# Designing a minibinder for an Hpt domain-containing protein

The target is an Hpt domain-containing protein from Litorilinea aerophila.

Target sequence: MLYLKATGSLLPLCYHLHPPFASTSIGPARCCERNVMNQSMDNNKPDAASSESASLPPAISQEEFQAVVEMIGPDEPDLMVELIDTYLEESGMLVETLLQPPREDNQEARLRAAHSLKSSSASLGALHLSRLCADLEAYLRGRGGELDEERQVQQIVAERERVVLALQAEKARLQQS

Starting binder: NITEEDEADIDYIGQNPQKILKALKTKEEKREAYEILTRLIEKMKKAGASGVILFLLKMLRRRVEEALQ

The predicted pose of the binder on its target:
């Protein structure tokens, strides 16, 4: 009770859900950054086989996607469809921003687009797309190592296409009930 | 203004909405969560931030409010 009021933050709840810091796998700040830290080797591999999507994780994590369905209410598919449609429109606009050539006058807008696409993609279970955006965001903040920005944006575009197809399939399923 | 702590909250909420609902045990925790979510929603509206995240924050706040009934 007083812990939430004293902090004004939901971050303490993630410490409650995870083992104490003595276990060393998760620190206080890192509990809330778990999805940001969740870089797999797949995300950083040179993509020599860009046409082989079978080696990639699914575009949408079913576990994470179903958690959203459950939170919204599985008997309210119209709300879930509305969320999917909002994401499809928003992610399209964000990708268009990232496709703009980098300039001094659009640096902030590109950074915000990478951040927004990272967050909204993670929310729907598009975890690989979210990780690609997190790496781009870190690079744009000056924290990434060597990153080919143009190639990273191309990978984001390609992964979003996979996400669009998966979400359209989920939307069709929701509308058949 | 959206602070770094607000952005961490938003990221956690967006990825863990069921975990947040399960972690809220008492009516006071739920009431406090409702207030935090309301502040985040207002900050996000003012910033013109992601419609996806706003949608999720509003849905989570609705679930918290229902749990208070």
């Amino acid at each position: 009770m007083l812990y939430l009021k004293a902090t004004g933050s939901l971050l303490p709840l993630c410490y409650h859900l995870h083992p104490p810091f003595a276990s060393t796998s998760i620190g206080p700040a890192r509990c809330c950054e778990r999805n940001v830290m969740n870089q797999s080797m797949d995300n950083n591999k040179p993509d020599a086989a860009s046409s082989e999507s079978a080696s990639l994780p699914p575009a949408i994590s079913q576990e994470e996607f179903q958690a959203v369905v459950e939170m919204i209410g599985p008997d309210e598919p119209d709300l879930m469809v509305e969320l999917i449609d909002t994401y499809l429109e928003e992610s399209g606009m964000l990708v268009e921003t990232l496709l703009q050539p980098p300039r001094e006058d659009n640096q902030e807008a590109r950074l915000r687009a990478a951040h927004s696409l990272k967050s909204s993609s993670a929310s729907l279970g598009a975890l690989h797309l979210s990780r690609l955006c997190a790496d781009l965001e870190a690079y744009l903040r000056g924290r990434g190592g060597e990153l080919d920005e143009e190639r990273q944006v191309q990978q984001i575009v390609a992964e979003r296409e996979r996400v669009v197809l998966a979400l359209q399939a989920e939307k069709a399923r929701l509308q058949q009930s | 203004n959206i602070t770094e702590e607000d952005e961490a909250d938003i990221d956690y909420i967006g990825q863990n909405p069921q975990k947040i609902l399960k972690a809220l045990k008492t009516k006071e925790e739920k009431r406090e969560a409702y207030e935090i979510l309301t502040r985040l929603i207002e900050k996000m509206k003012k910033a013109g931030a992601s419609g996806v995240i706003l949608f999720l924050l509003k849905m989570l706040r609705r679930r918290v409010e229902e749990a208070l009934q």

Every structure and binding effect described here is computed, not measured.

## Round 1: L24->N + L37->F

Q: The binder's loop residue L24 rests on target L13, and L37 in helix 2 on target L10. Does L24->N + L37->F cost us any binding?

A: Yes, predicted binding falls sharply. Neither replacement holds a steady contact, and the binder shifts. Losing two greasy leucine pairings is a likely cause.

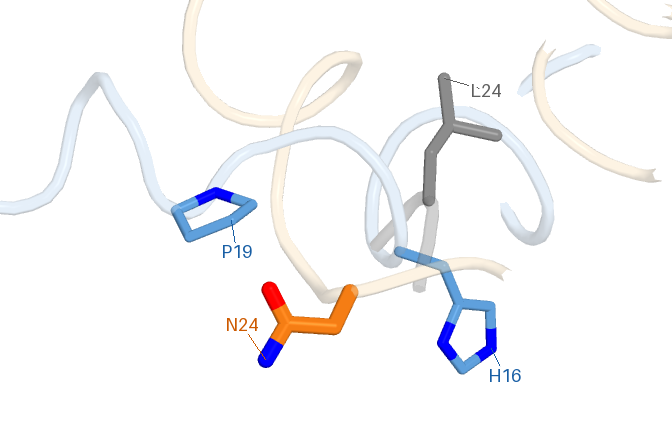
L24->N near target H16 and P19, with the old side chain gray, the new one orange and target residues blue. In every panel, a dashed line is a polar contact in that particular model; the text goes by what most predictions agree on, which may be fewer bonds.

## Round 2: D9->L + D11->Y

Q: In helix 1, D9 hydrogen-bonds to target S9 and the backbone of target L11, and D11 to target S119. Is D9->L + D11->Y an improvement?

A: No, a predicted regression. The leucine meets target L10 and the tyrosine only grazes the target, probably a poor trade for those hydrogen bonds.

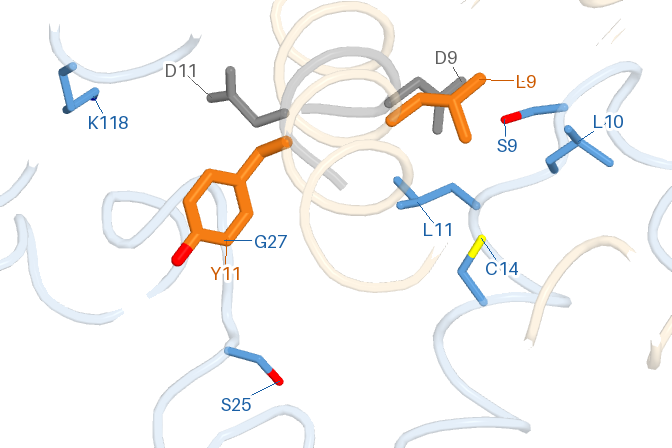
D9->L + D11->Y with target S9, L10, L11, S25 and G27.

## Round 3: I36->L

Q: I36 in helix 2 lies against target G8, S9 and L10. What happens to binding with I36->L?

A: Predicted binding increases, making this the best design so far. L36 has no steady contact here, so contacts don't explain the gain. Leucine may simply suit the helix better.

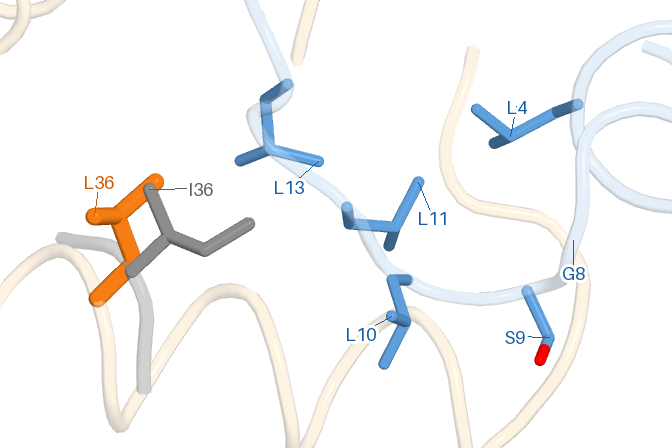
I36->L with target G8, S9 and L10.

## Round 4: M59->G + R63->K

Q: In helix 3, M59 covers target M71 and I72, while R63 hydrogen-bonds to their backbone. Is M59->G + R63->K favourable or unfavourable?

A: Unfavourable, the prediction says. Glycine hardly reaches target M71, and lysine touches it without the hydrogen bonds. Lost packing, lost bonds or a floppier helix could each contribute.

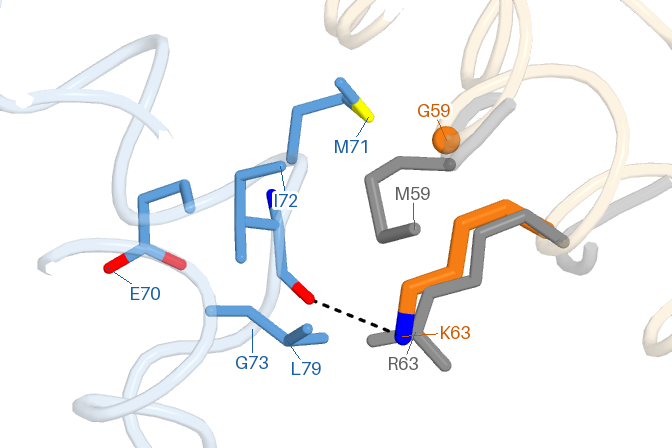
M59->G + R63->K with target E70, M71 and I72.

## Round 5: E29->P

Q: E29 in helix 2 leans on target L4. Does the binder attach better after E29->P?

A: No, it is predicted to attach less well. The contact disappears, and helix 1 loses its hold on target S119, A122 and S123. Proline may distort helix 2 and displace the binder.

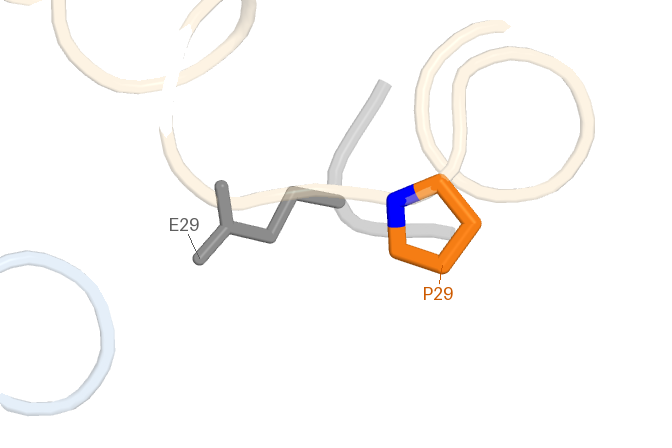
E29->P, with no target residue close enough to draw.

## Round 6: Q15->H

Q: Q15 in helix 1 sits against target A122. Does Q15->H cost us binding?

A: Yes, predicted binding drops. Histidine only brushes target E64 and A122, and binder G14 loses its backbone hydrogen bond to target S123. The ring may fit this spot poorly.

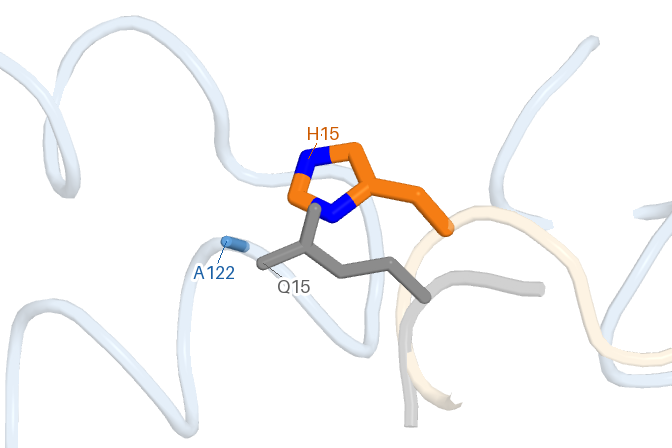
Q15->H beside target A122.

## Round 7: Y12->R + E29->W

Q: Y12 in helix 1 contacts target C14, and E29 contacts target L4. Does Y12->R + E29->W improve the design?

A: No, it regresses in the prediction. Arginine lies on target L11 and C14, and tryptophan on target L13, but binder Q15 leaves target A122. The new packing apparently fails to compensate.

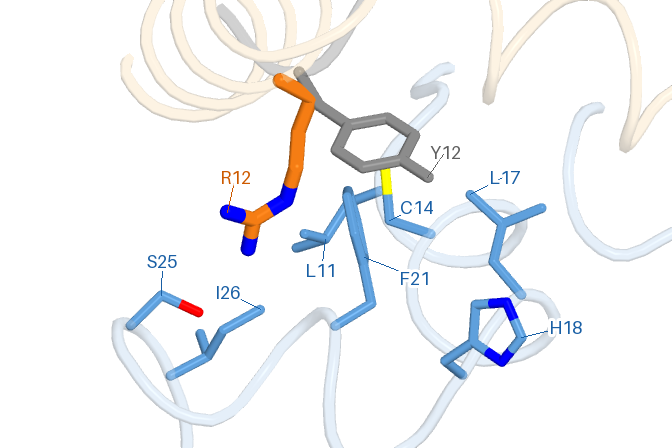
Y12->R with target L11, C14, L17 and H18.

## Round 8: Q15->R + A23->I

Q: Q15 touches target A122, while A23, also in helix 1, skims target M1 and L17. What follows from Q15->R + A23->I?

A: Predicted binding decreases. Isoleucine settles on target C14 and L17, but arginine only grazes target E64. As with histidine, the bond from binder G14 to target S123 goes, a possible cause.

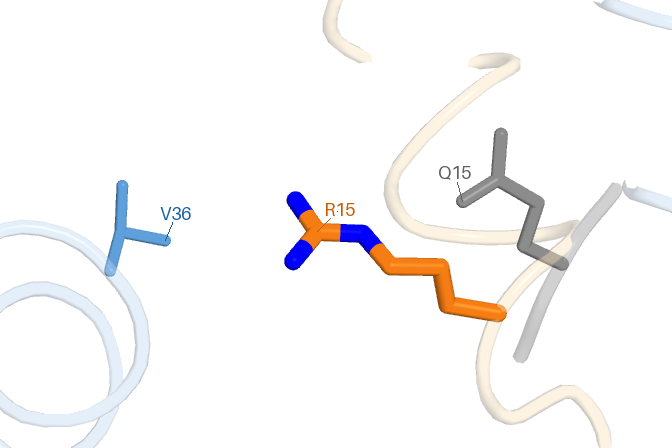
Q15->R with target V36.

## Round 9: P17->A + R39->Y

Q: P17 in helix 1 rests on target M71, and R39 in helix 2 has no steady partner. Is P17->A + R39->Y favourable?

A: Favourable by prediction, and the pair joins I36->L in the best design so far. Alanine keeps the contact, tyrosine makes none, and in the shifted pose binder E7 hydrogen-bonds to target H115. Removing proline may relax helix 1, though neither change is tested alone.

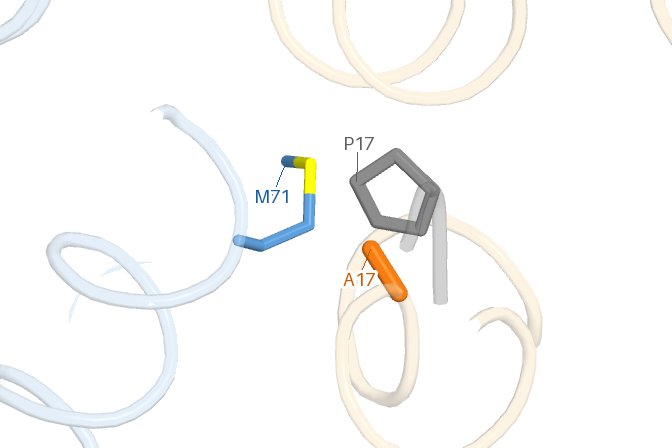
P17->A beside target M71.

## Round 10: V52->H

Q: V52 in helix 3 nestles among target T86, Y87, E90 and S120. Does V52->H make the binder attach better?

A: No, less well in the model. Histidine adds hydrogen bonds to target S123 and the backbone of target L83, but binder E7, D11 and G14 each lose one. The larger ring probably pushes the binder out of position.

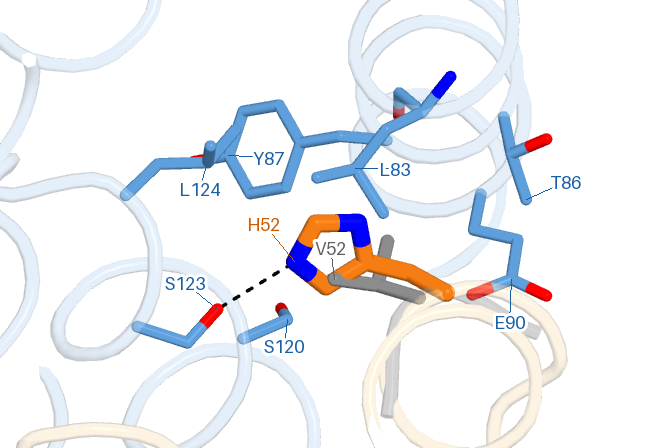
V52->H among target L83, Y87, S120 and S123.

## Round 11: Q15->L + I20->V

Q: In helix 1, Q15 meets target A122 and I20 meets target L17. Is there a cost to Q15->L + I20->V?

A: Yes, computed binding weakens. Leucine keeps its contact, but valine has none, and binder E7 loses its bond to target H115. Valine may be too short, although leucine could share the blame.

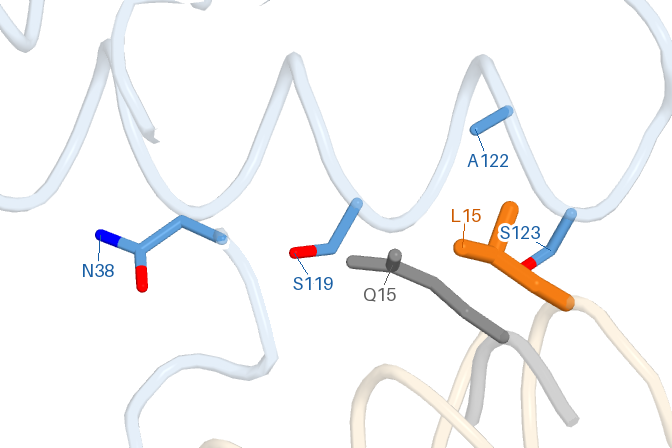
Q15->L with target S119, A122 and S123.

## Round 12: Y12->M + Q18->V

Q: Y12 now only skims target L17 and H18. Q18, in the same helix, lies on target A67, E70 and M71 and hydrogen-bonds to that glutamate. Is Y12->M + Q18->V an improvement?

A: No, a large predicted regression. Methionine finds target L10 and C14, while valine keeps only target A67 and M71. Valine cannot make the side-chain hydrogen bond and suits helices poorly, which may both matter.

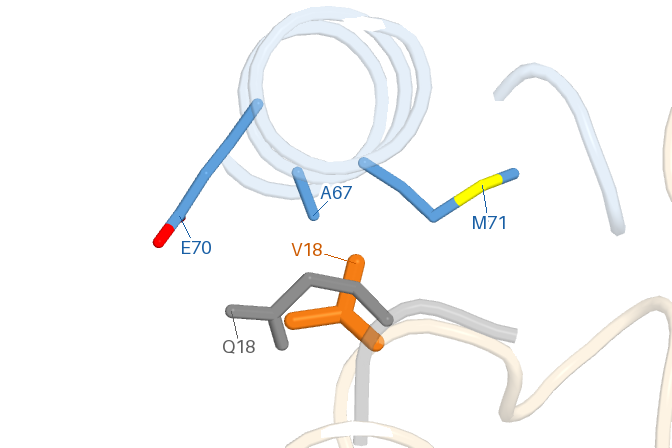
Q18->V with target A67, E70 and M71.

## Round 13: E32->K

Q: E32 in helix 2 touches target L4. What does E32->K do to binding?

A: Predicted binding stays about level, and the change is not kept. Lysine has no steady partner, suggesting that neither the contact nor the charge matters much.

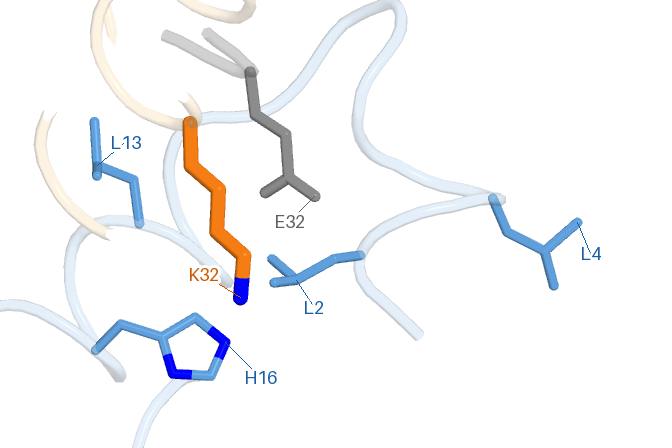
E32->K near target L2, L4 and L13.

## Round 14: E7->Q + L60->I

Q: E7 in helix 1 hydrogen-bonds to target H115, and L60 in helix 3 grazes target M71. Is E7->Q + L60->I favourable or unfavourable?

A: It is predicted to be unfavourable. Glutamine still touches target H115 but without the bond, perhaps because an acid is the better partner. Isoleucine gains contact with target M71 as binder R63 loses it.

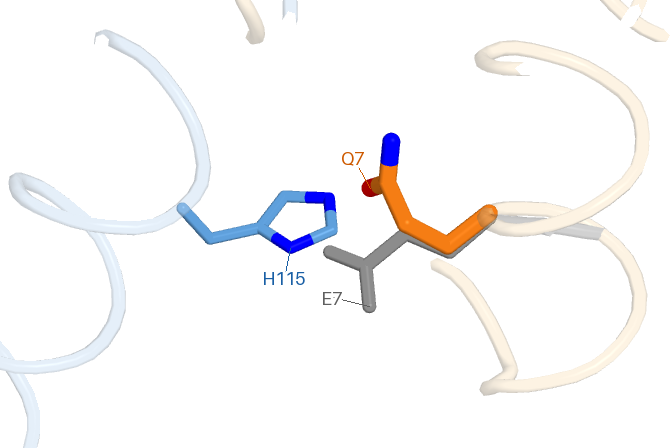
E7->Q beside target H115.

## Round 15: D11->V + A17->M

Q: D11 hydrogen-bonds to target H115 and S119, and A17 sits on target M71. Does the binder attach better with D11->V + A17->M?

A: No, far less well in the prediction. Valine lies on target S119 and A122 but cannot replace the bonds. Methionine still meets target M71, and its bulk may help unseat helix 1, which loses further contacts.

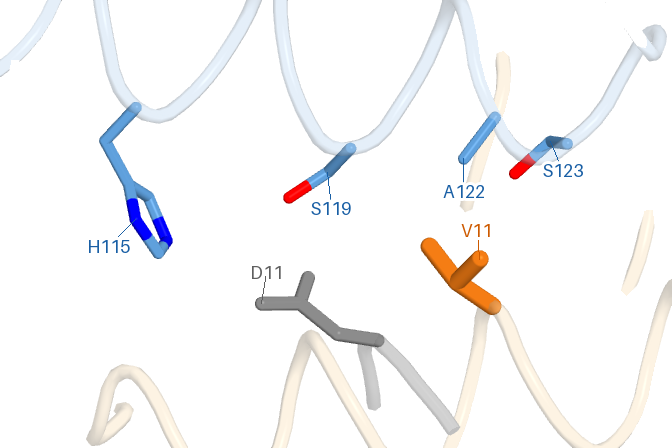
D11->V with target H115, S119, A122 and S123.

## Round 16: L36->V

Q: In the best design so far, L36 touches target L10. Does L36->V cost anything?

A: No, predicted binding holds, though leucine is retained. Valine loses that contact and binder E7 loses its bond to target H115, so neither seems essential.

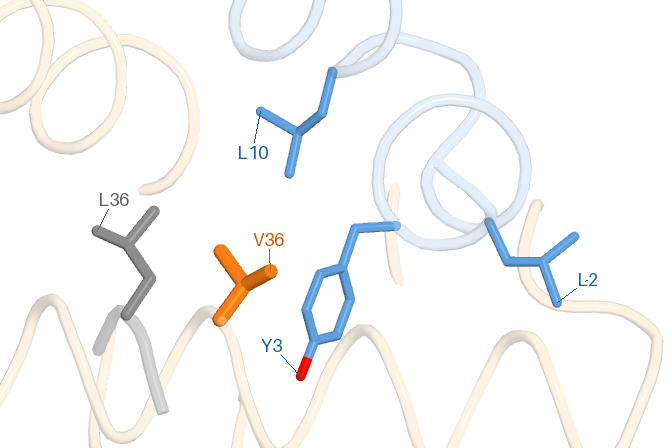
L36->V near target L2, Y3 and L10.

## Round 17: D9->L + L60->K

Q: D9 now lacks a steady partner, and L60 just reaches target M71. Does D9->L + L60->K improve binding?

A: No, predicted binding is much worse. Leucine brushes target L11 and lysine lies on target M71, while helix 1 loses contacts with target H115, A122 and S123. The changed residues' own contacts don't explain so large a drop.

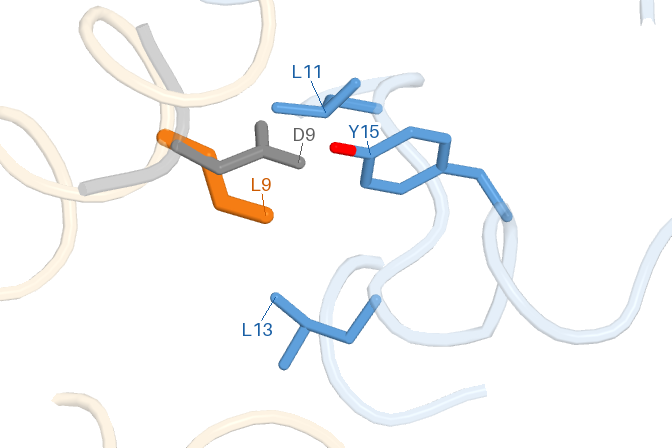
D9->L near target L11, L13 and Y15.

## Round 18: F55->A + L56->P

Q: In helix 3, F55 covers target L79, E82 and L83, and L56 also presses on target L83. What happens with F55->A + L56->P?

A: Predicted binding decreases steeply. Alanine keeps only target L83, proline has no steady contact, and binder D11 and G14 lose their hydrogen bonds. The pair probably both strips hydrophobic packing and bends the helix.

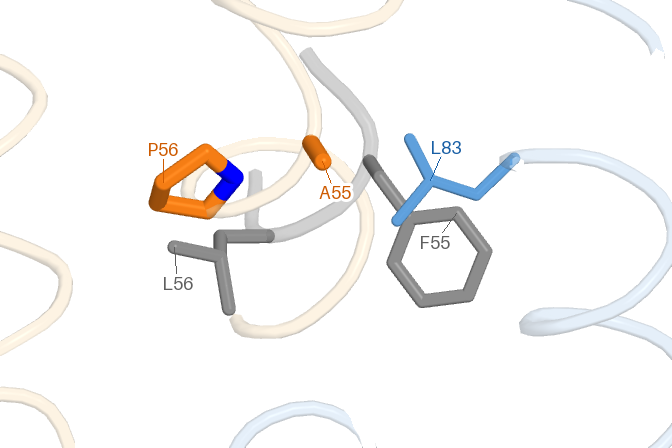
F55->A + L56->P beside target L83.

## What the predictions favor

The best design overall comes from round 9 and carries P17->A + I36->L + R39->Y. It is predicted to bind better than the start, with a confidently modelled interface.

Final binder: NITEEDEADIDYIGQNAQKILKALKTKEEKREAYELLTYLIEKMKKAGASGVILFLLKMLRRRVEEALQ

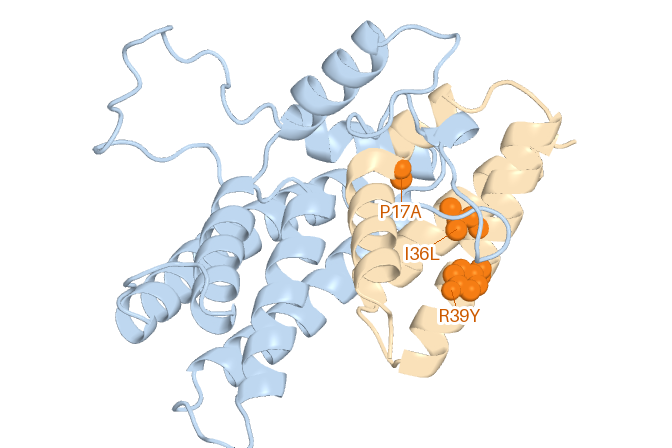
The final complex, with the target pale blue, the binder pale orange and the changed side chains as orange spheres.

On binder helix 3, the predictions favor compact V52 near target Y87 and S120, and large hydrophobic F55, L56 and M59 over target L79, L83, M71 and I72. Binder R62 and R63 hydrogen-bond to the target backbone from E70 to I72, while binder S50 and the backbone of G51 and V52 bond to target E90.

On helix 1, they favor acidic D11 facing target H115 and S119, G14 bonding to target S123, Q15 against target A122, small A17 on target M71, and Q18 bonding to target E70. Binder E7's bond to target H115 looks less critical. Binder positions 32 and 36 tolerate lysine and valine respectively.

The predictions argue against proline within helices, a bulky ring at binder position 52, shrinking the hydrophobic side chains of helix 3, and trading hydrogen bonds for greasy contacts on helix 1. Much of this evidence comes from paired changes, so individual contributions remain uncertain.